# Nanobody variants against the Mungbean yellow mosaic virus Rep endonuclease domain

The surface this nanobody covers is mostly one long loop, bordered by the end of a helix, and it mixes hydrophobic side chains with polar groups and exposed backbone. It belongs to the endonuclease domain of the replication-associated protein (Rep) of Mungbean yellow mosaic virus. All structures and binding effects described here are computed predictions rather than measurements.

Target sequence: AINAKNYFLTYPRCPLTKEDVLEQLLALSTPVNKKFIRVCRELHEDGEPHLHVLLQFEGKLQTKNERFFDLVSPTRSTHYHPNIQAAKSASDVKSYMDKDGDVLDHGSF

Starting nanobody: QLQLVESGGGLVQAGGSMRLSCAASRNIADADVGWHRQAPGKQRELVAKIFRDYTAYADSVKGRFTISRDNTKNTVYLQMNSLKVEDTAVYYCAATDYYSPWEYWGQGTQVTVSS

Structure prediction before any mutation:
């Protein structure tokens, strides 16, 4: 289980738009308020789109449910399960995501 | 195993409203649940889906249909307003708990919209 204020999520081979991802994450019911969300979309070497998310909460969130941050296709039954990491340095992660320029932000860091 | 039972269908005049229910035999709070419909001679199509608090709709029903759930009753609802004759179909509830395609289906409930 992870108990952290800042999460770095990686959705491999996820064709959702940044807007779809943000919508689903904003709709996710969490016991601690969401403070900042950055969604970054990139193409990997295999040509498949990947999504990265920096998700910051107002306080620590503990989750034992490995599917807690799953996203879904709006039109099919496909689930996209992320690699979930606590971000040791949220500012370093945020700066890393800036380099690609393909980001969508919500809230205040 | 998960069993799904649809109810609430029937005959309604165009412009009217109807609410369908999909009762599940166990907890579906984390399941991906969708309402599909199949009109005579047409392919089955997804109308609305819900996953936790996320909802999505086919363009043909946006603004008229609302999907929701009551986890205390293990039930998913489809509220259908401003019904049109073209909404006439058998409506099916389907669900999955993970990466698989829609793996559990109900037997369907008929909705008939008369002019």
């Amino acid at each position: 289980a992870i108990n952290a204020k800042n999460y770095f999520l990686t959705y491999p081979r996820c064709p959702l738009t940044k807007e779809d991802v943000l919508e689903q994450l904003l709709a996710l019911s969490t016991p601690v308020n969401k403070k900042f969300i950055r969604v970054c979309r990139e193409l990997h070497e295999d040509g498949e789109p990947h999504l990265h998310v920096l998700l910051q909460f107002e306080g620590k969130l503990q989750t034992k449910n490995e599917r807690f941050f799953d996203l879904v296709s709006p039109t099919r039954s496909t689930h996209y399960h992320p690699n979930i990491q606590a971000a040791k340095s949220a500012s370093d992660v945020k700066s890393y995501m800036d380099k690609d320029g393909d980001v969508l932000d919500h809230g205040s860091f | 195993q998960l069993q799904l039972v649809e109810s609430g269908g029937g005959l309604v005049q165009a412009g009217g409203s109807m609410r369908l229910s999909c009762a599940a035999s166990r907890n579906i709070a984390d399941a991906d649940v969708g309402w599909h419909r199949q009109a005579p001679g047409k392919q089955r199509e997804l109308v609305a889906k819900i996953f936790r608090d996320y909802t999505a709709y086919a363009d043909s029903v946006k603004g008229r249909f609302t999907i929701s759930r009551d986890n205390t009753k293990n039930t998913v609802y489809l509220q259908m307003n401003s019904l049109k004759v073209e909404d006439t179909a058998v409506y099916y509830c389907a669900a999955t708990d993970y990466y698989s395609p829609w793996e559990y289906w109900g037997q369907g409930t008929q909705v008939t919209v008369s002019s």

Residues are numbered sequentially along each chain, not by an antibody scheme. Each step makes one swap in the current lead, the best design so far, and is compared with it.

## Step 1: D97E

With D97E in CDR3, the nanobody is predicted to bind worse, so the starting design stays. Glutamate keeps the negative charge and extends it by one carbon. Neither version can be placed reliably on the target, leaving no contacts to explain the difference.

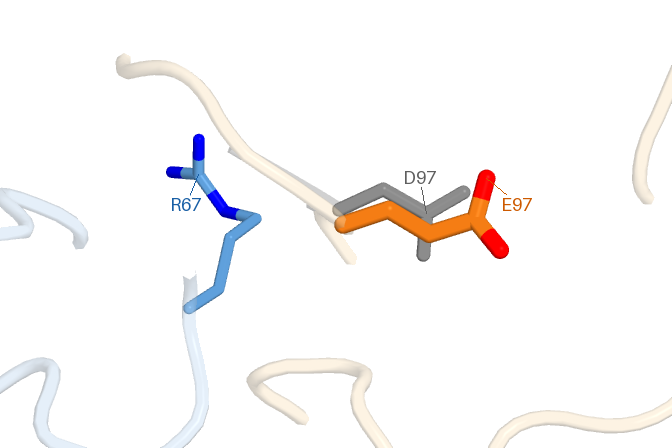
D97E near target R67, with the old side chain in gray, the new one in orange and the target in blue. Dashes in these pictures mark polar contacts in a single prediction; the text follows the consensus of the predictions, so the two can differ.

## Step 2: Y99G

The CDR3 variant Y99G is predicted to bind better and becomes the current lead. The complex now has a defined arrangement, in which the glycine grazes target S77 and H79. Glycine offers almost no contact surface, so the benefit may come from removing a bulky ring or letting CDR3 bend differently.

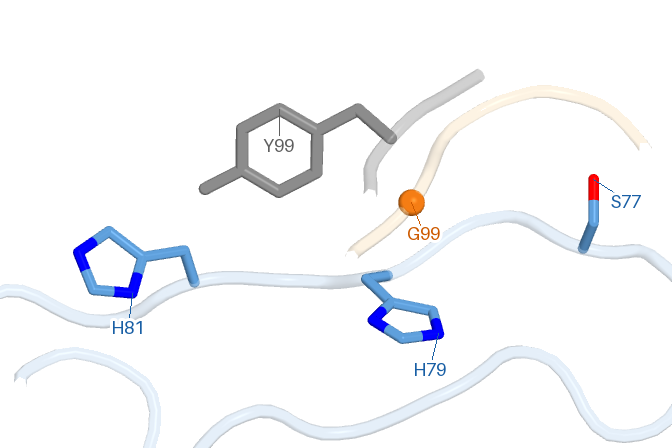
Y99G with target S77, H79 and H81.

## Step 3: A56Y

A56Y, in CDR2, gives a design predicted to bind far worse. Alanine rests against target P74, whereas the tyrosine variant has no reliable placement. A large ring probably does not fit where the methyl group meets the proline, and alanine is retained.

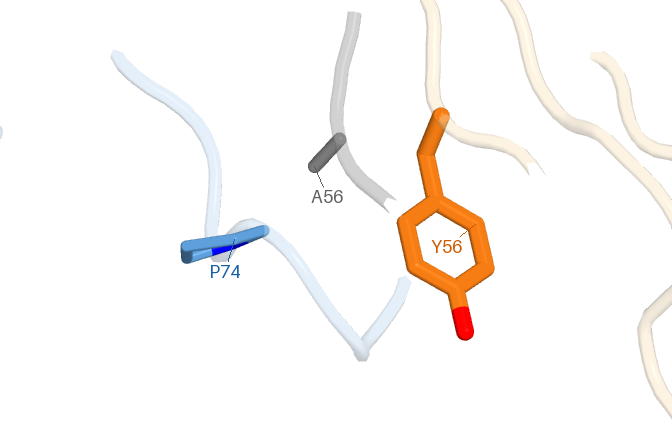
A56Y beside target P74.

## Step 4: R52F

The R52F variant is predicted to bind much worse and is set aside. This CDR2 arginine lies against target F68 and hydrogen-bonds to the backbone of target R67 and F68. With phenylalanine, the nanobody's position becomes uncertain. The ring could supply hydrophobic contact but cannot donate hydrogen bonds, which suggests that arginine's polar tip helps anchor the complex.

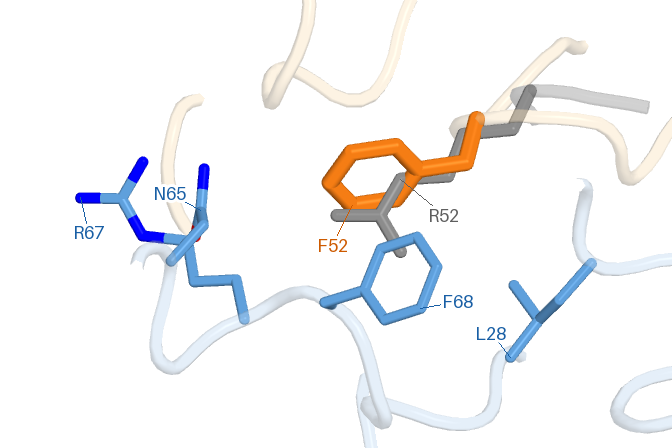
R52F among target L28, N65, R67 and F68.

## Step 5: P101D

After P101D in CDR3, the design is predicted to bind far better, and the swap is carried forward with Y99G. Proline only brushes target S77, while aspartate makes a backbone hydrogen bond to it. Binder F51 meanwhile loses contact with target H79. Replacing proline frees a backbone NH and relaxes the loop's geometry, which may matter more than the added charge.

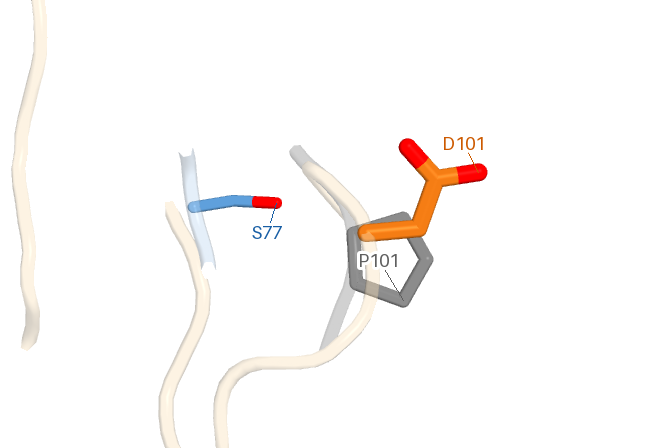
P101D next to target S77.

## Step 6: S100D

S100D leaves predicted binding about the same, so the lead keeps its CDR3 serine. Both residues hydrogen-bond to target S77 through their backbone, and aspartate adds a bond between the two main chains.

Elsewhere, binder K49 gains contact with target S73, and binder R52 gains target L28 but loses its bond to target R67. Binder D32 and Y98 stop packing against target H79 and R67, respectively. These changes may roughly cancel.

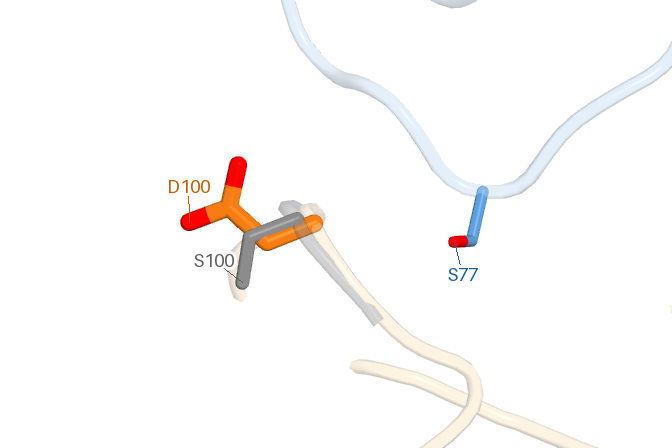
S100D next to target S77.

## Step 7: D53G

Carrying D53G in CDR2, the nanobody is predicted to bind better and takes over as the current lead. Aspartate skims target A27 and S29, at the end of the helix, and glycine keeps only the faint A27 contact. The neighbouring binder residue Y54 now settles against target P74. Removing the side chain plausibly gives this turn the room or flexibility to position the tyrosine.

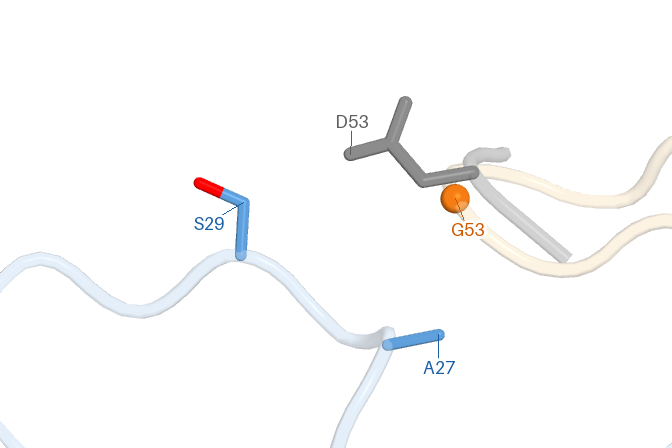
D53G with target A27 and S29.

## Step 8: G53S

G53S yields a variant predicted to bind far worse, and glycine stays. Serine turns the light touch on target A27 into a hydrogen bond to its backbone, and the backbone of binder D97 gains a bond to target R67. However, binder R52 loses its bond to R67, and binder Y54 and D32 lose their packing against target P74 and H79. The new bonds apparently do not make up for disturbing the established ones.

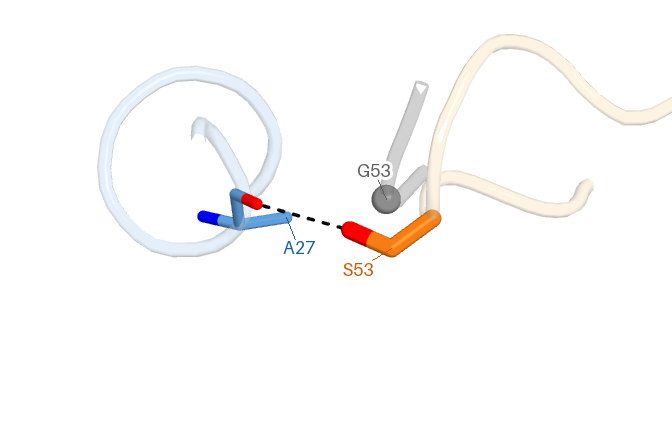
G53S beside target A27.

## Step 9: G53T

The G53T design is predicted to bind much worse than the glycine lead and is dropped. Threonine also hydrogen-bonds to the backbone of target A27, and binder K49 picks up target S73, but the bond from binder S100 to target S77 disappears. A side chain in this CDR2 turn may shift the nanobody enough to affect CDR3.

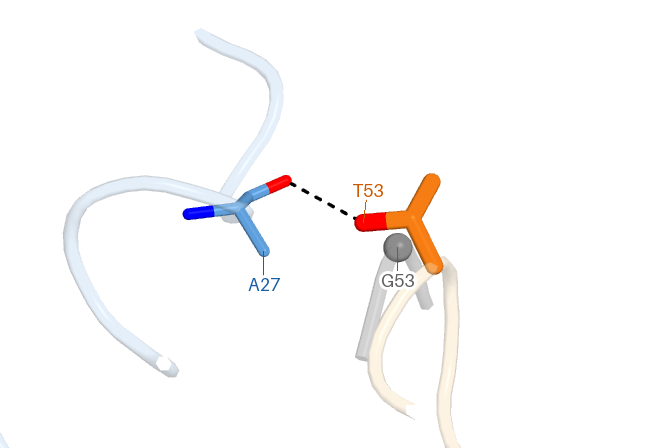
G53T beside target A27.

## Step 10: D30S

With D30S in CDR1, the design is predicted to bind about as well as the current lead, which is kept. Aspartate only just reaches target N65, and serine has no consistent partner, as might be expected at the rim of an interface. Binder Y54 loses target P74 here without an evident cost, so that contact alone is unlikely to explain the results at position 53.

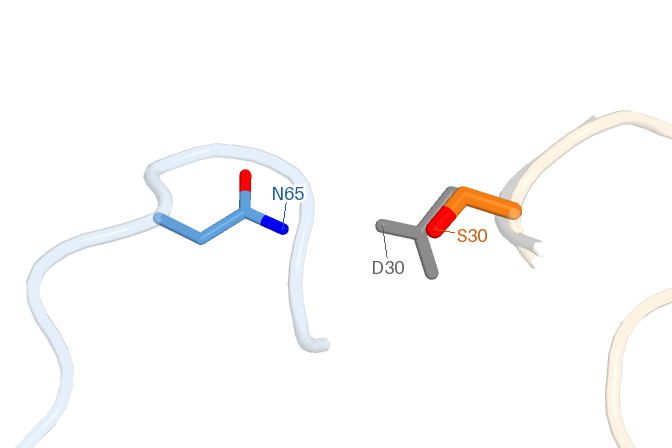
D30S near target N65.

## Step 11: G53V

G53V produces a nanobody predicted to bind far worse and is not adopted. Valine presses against target A27 more fully than glycine does, binder F51 gains target H79, and the backbone of binder W102 bonds to target S77. In exchange, binder D32 loses its packing against H79, and binder R52 and S100 lose their bonds to target R67 and S77. Charged, polar and hydrophobic residues all trail glycine here, pointing to a limit on space or backbone shape.

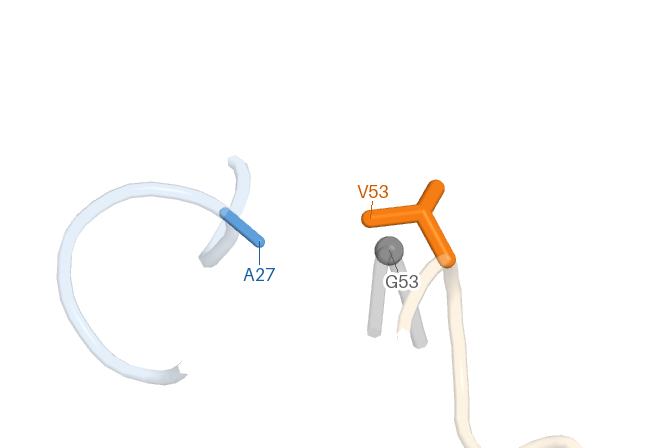
G53V beside target A27.

## Step 12: F51Y

Predicted binding is essentially unchanged by F51Y in CDR2, and phenylalanine remains in the lead. Phenylalanine covers target D70 and V72, while tyrosine keeps only V72. Binder K49 gains contact with V72 too, the backbone of binder D97 replaces R52 in bonding to target R67, and binder Y54 leaves target P74. The site seems to tolerate an added hydroxyl on the ring.

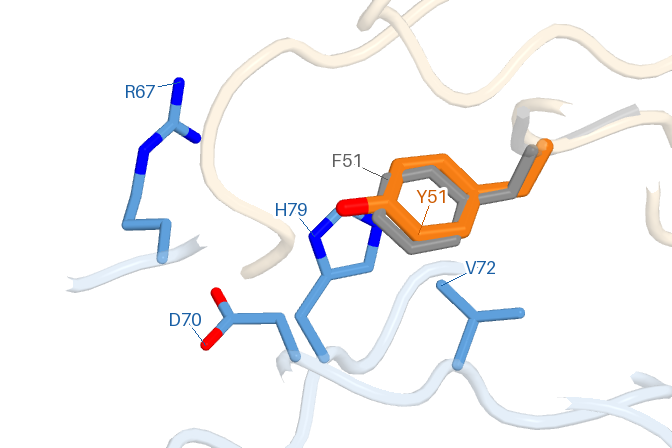
F51Y among target R67, D70, V72 and H79.

## Step 13: D32L

The CDR1 variant D32L is predicted to bind far worse, so aspartate stays. Aspartate both touches and hydrogen-bonds to target H79. Leucine lies against target S77 and H79, but its side chain cannot form that bond. Binder F51, D97 and Y98 gain contacts with H79, while binder Y54 and A56 both lose target P74. The histidine appears to favor a polar partner over a hydrophobic one of similar shape.

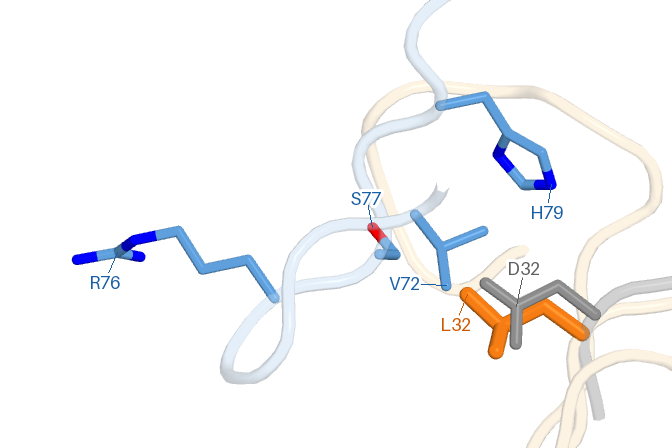
D32L with target V72, R76, S77 and H79.

## Step 14: F51M

With F51M, the nanobody is predicted to bind much worse, and the lead is unchanged. Methionine keeps target V72 but trades target D70 for H79. As with tyrosine, binder K49 gains V72, binder R52 loses its bond to target R67, and binder Y54 loses target P74. Since the tyrosine variant tolerates those shifts and the loss of D70, the likelier cause is the exchange of a flat, rigid ring for a flexible chain.

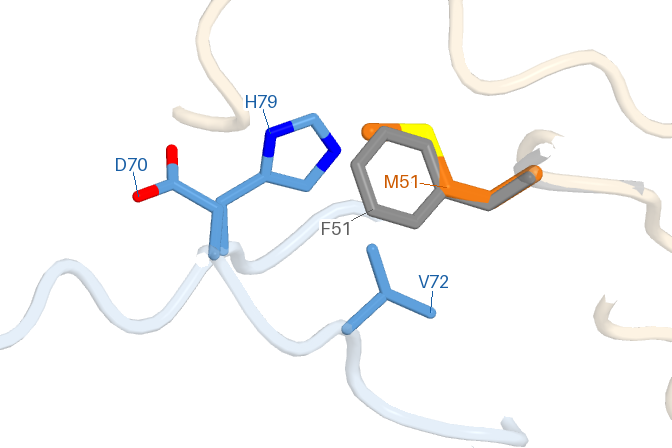
F51M with target D70, V72 and H79.

## Step 15: G99Y

G99Y restores the starting CDR3 residue, and the result is predicted to bind far worse, so glycine is kept. Glycine lightly touches target S77, T78 and H79. Tyrosine packs against target R67 and H79, hydrogen-bonds to R67, and forms main-chain bonds with T78 and H79. Binder F51, Y98 and W102 also gain contacts.

Yet binder D32 loses its hydrogen bond to target H79, and binder Y54 leaves target P74. The D32 bond is also absent in D32L, suggesting that it is worth more than the added contacts.

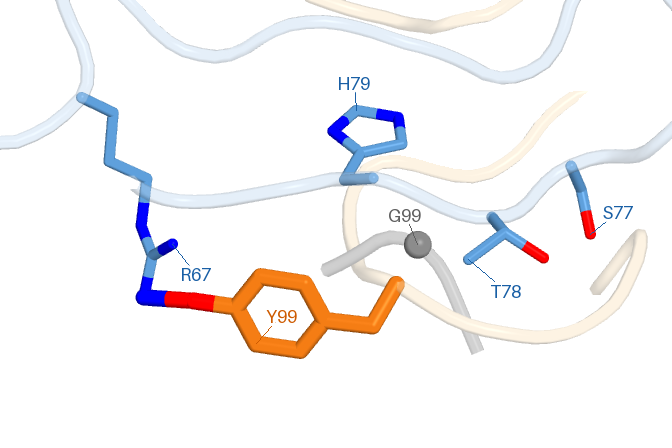
G99Y with target R67, S77, T78 and H79.

## The resulting design: D53G/Y99G/P101D

The best design of the series is D53G/Y99G/P101D. It is predicted to bind far better than the starting nanobody, and its interface is modelled with confidence.

Final nanobody: QLQLVESGGGLVQAGGSMRLSCAASRNIADADVGWHRQAPGKQRELVAKIFRGYTAYADSVKGRFTISRDNTKNTVYLQMNSLKVEDTAVYYCAATDYGSDWEYWGQGTQVTVSS

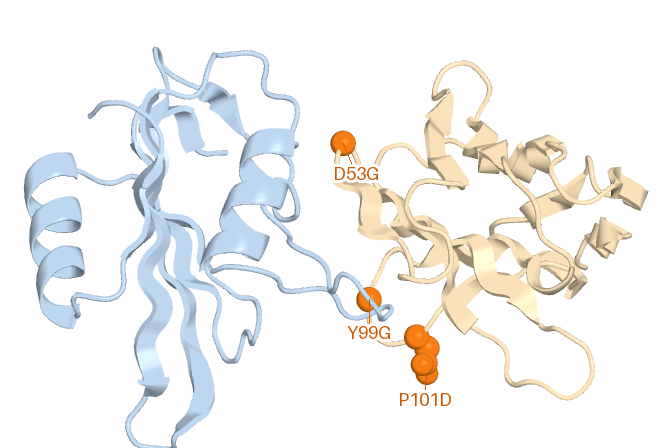
The whole complex, with the target in pale blue, the nanobody in pale orange and the D53G/Y99G/P101D swaps as orange spheres.

## What this target wants from a binder

The predictions favor a CDR2 that grips the target's long loop through both backbone and side chains. Binder R52 hydrogen-bonds to the backbone of target R67 and F68, and binder K49, which no step varies, does the same at target S73 and R76. Binder position 51 favors an aromatic ring over target V72, and position 56 a small residue against target P74. Binder Y54, also unvaried, bridges those two loop residues and target E23 and Q24 on the helix.

Further along the loop, target H79 favors a hydrogen-bonding partner such as aspartate at binder position 32. Target S77 meets binder W102 and the backbone of S100, while framework L46 covers target T75. Aspartate is strongly preferred to proline at binder position 101, probably for loop shape, since it is not among the final design's main contacts.

Glycine is favored at binder positions 53 and 99, while positions 30 and 100 tolerate the swaps tried. The predictions argue against adding bulk at 53, 56 or 99, placing hydrophobic residues at 32 or 52, and removing the ring at 51, even when the swap creates new contacts of its own.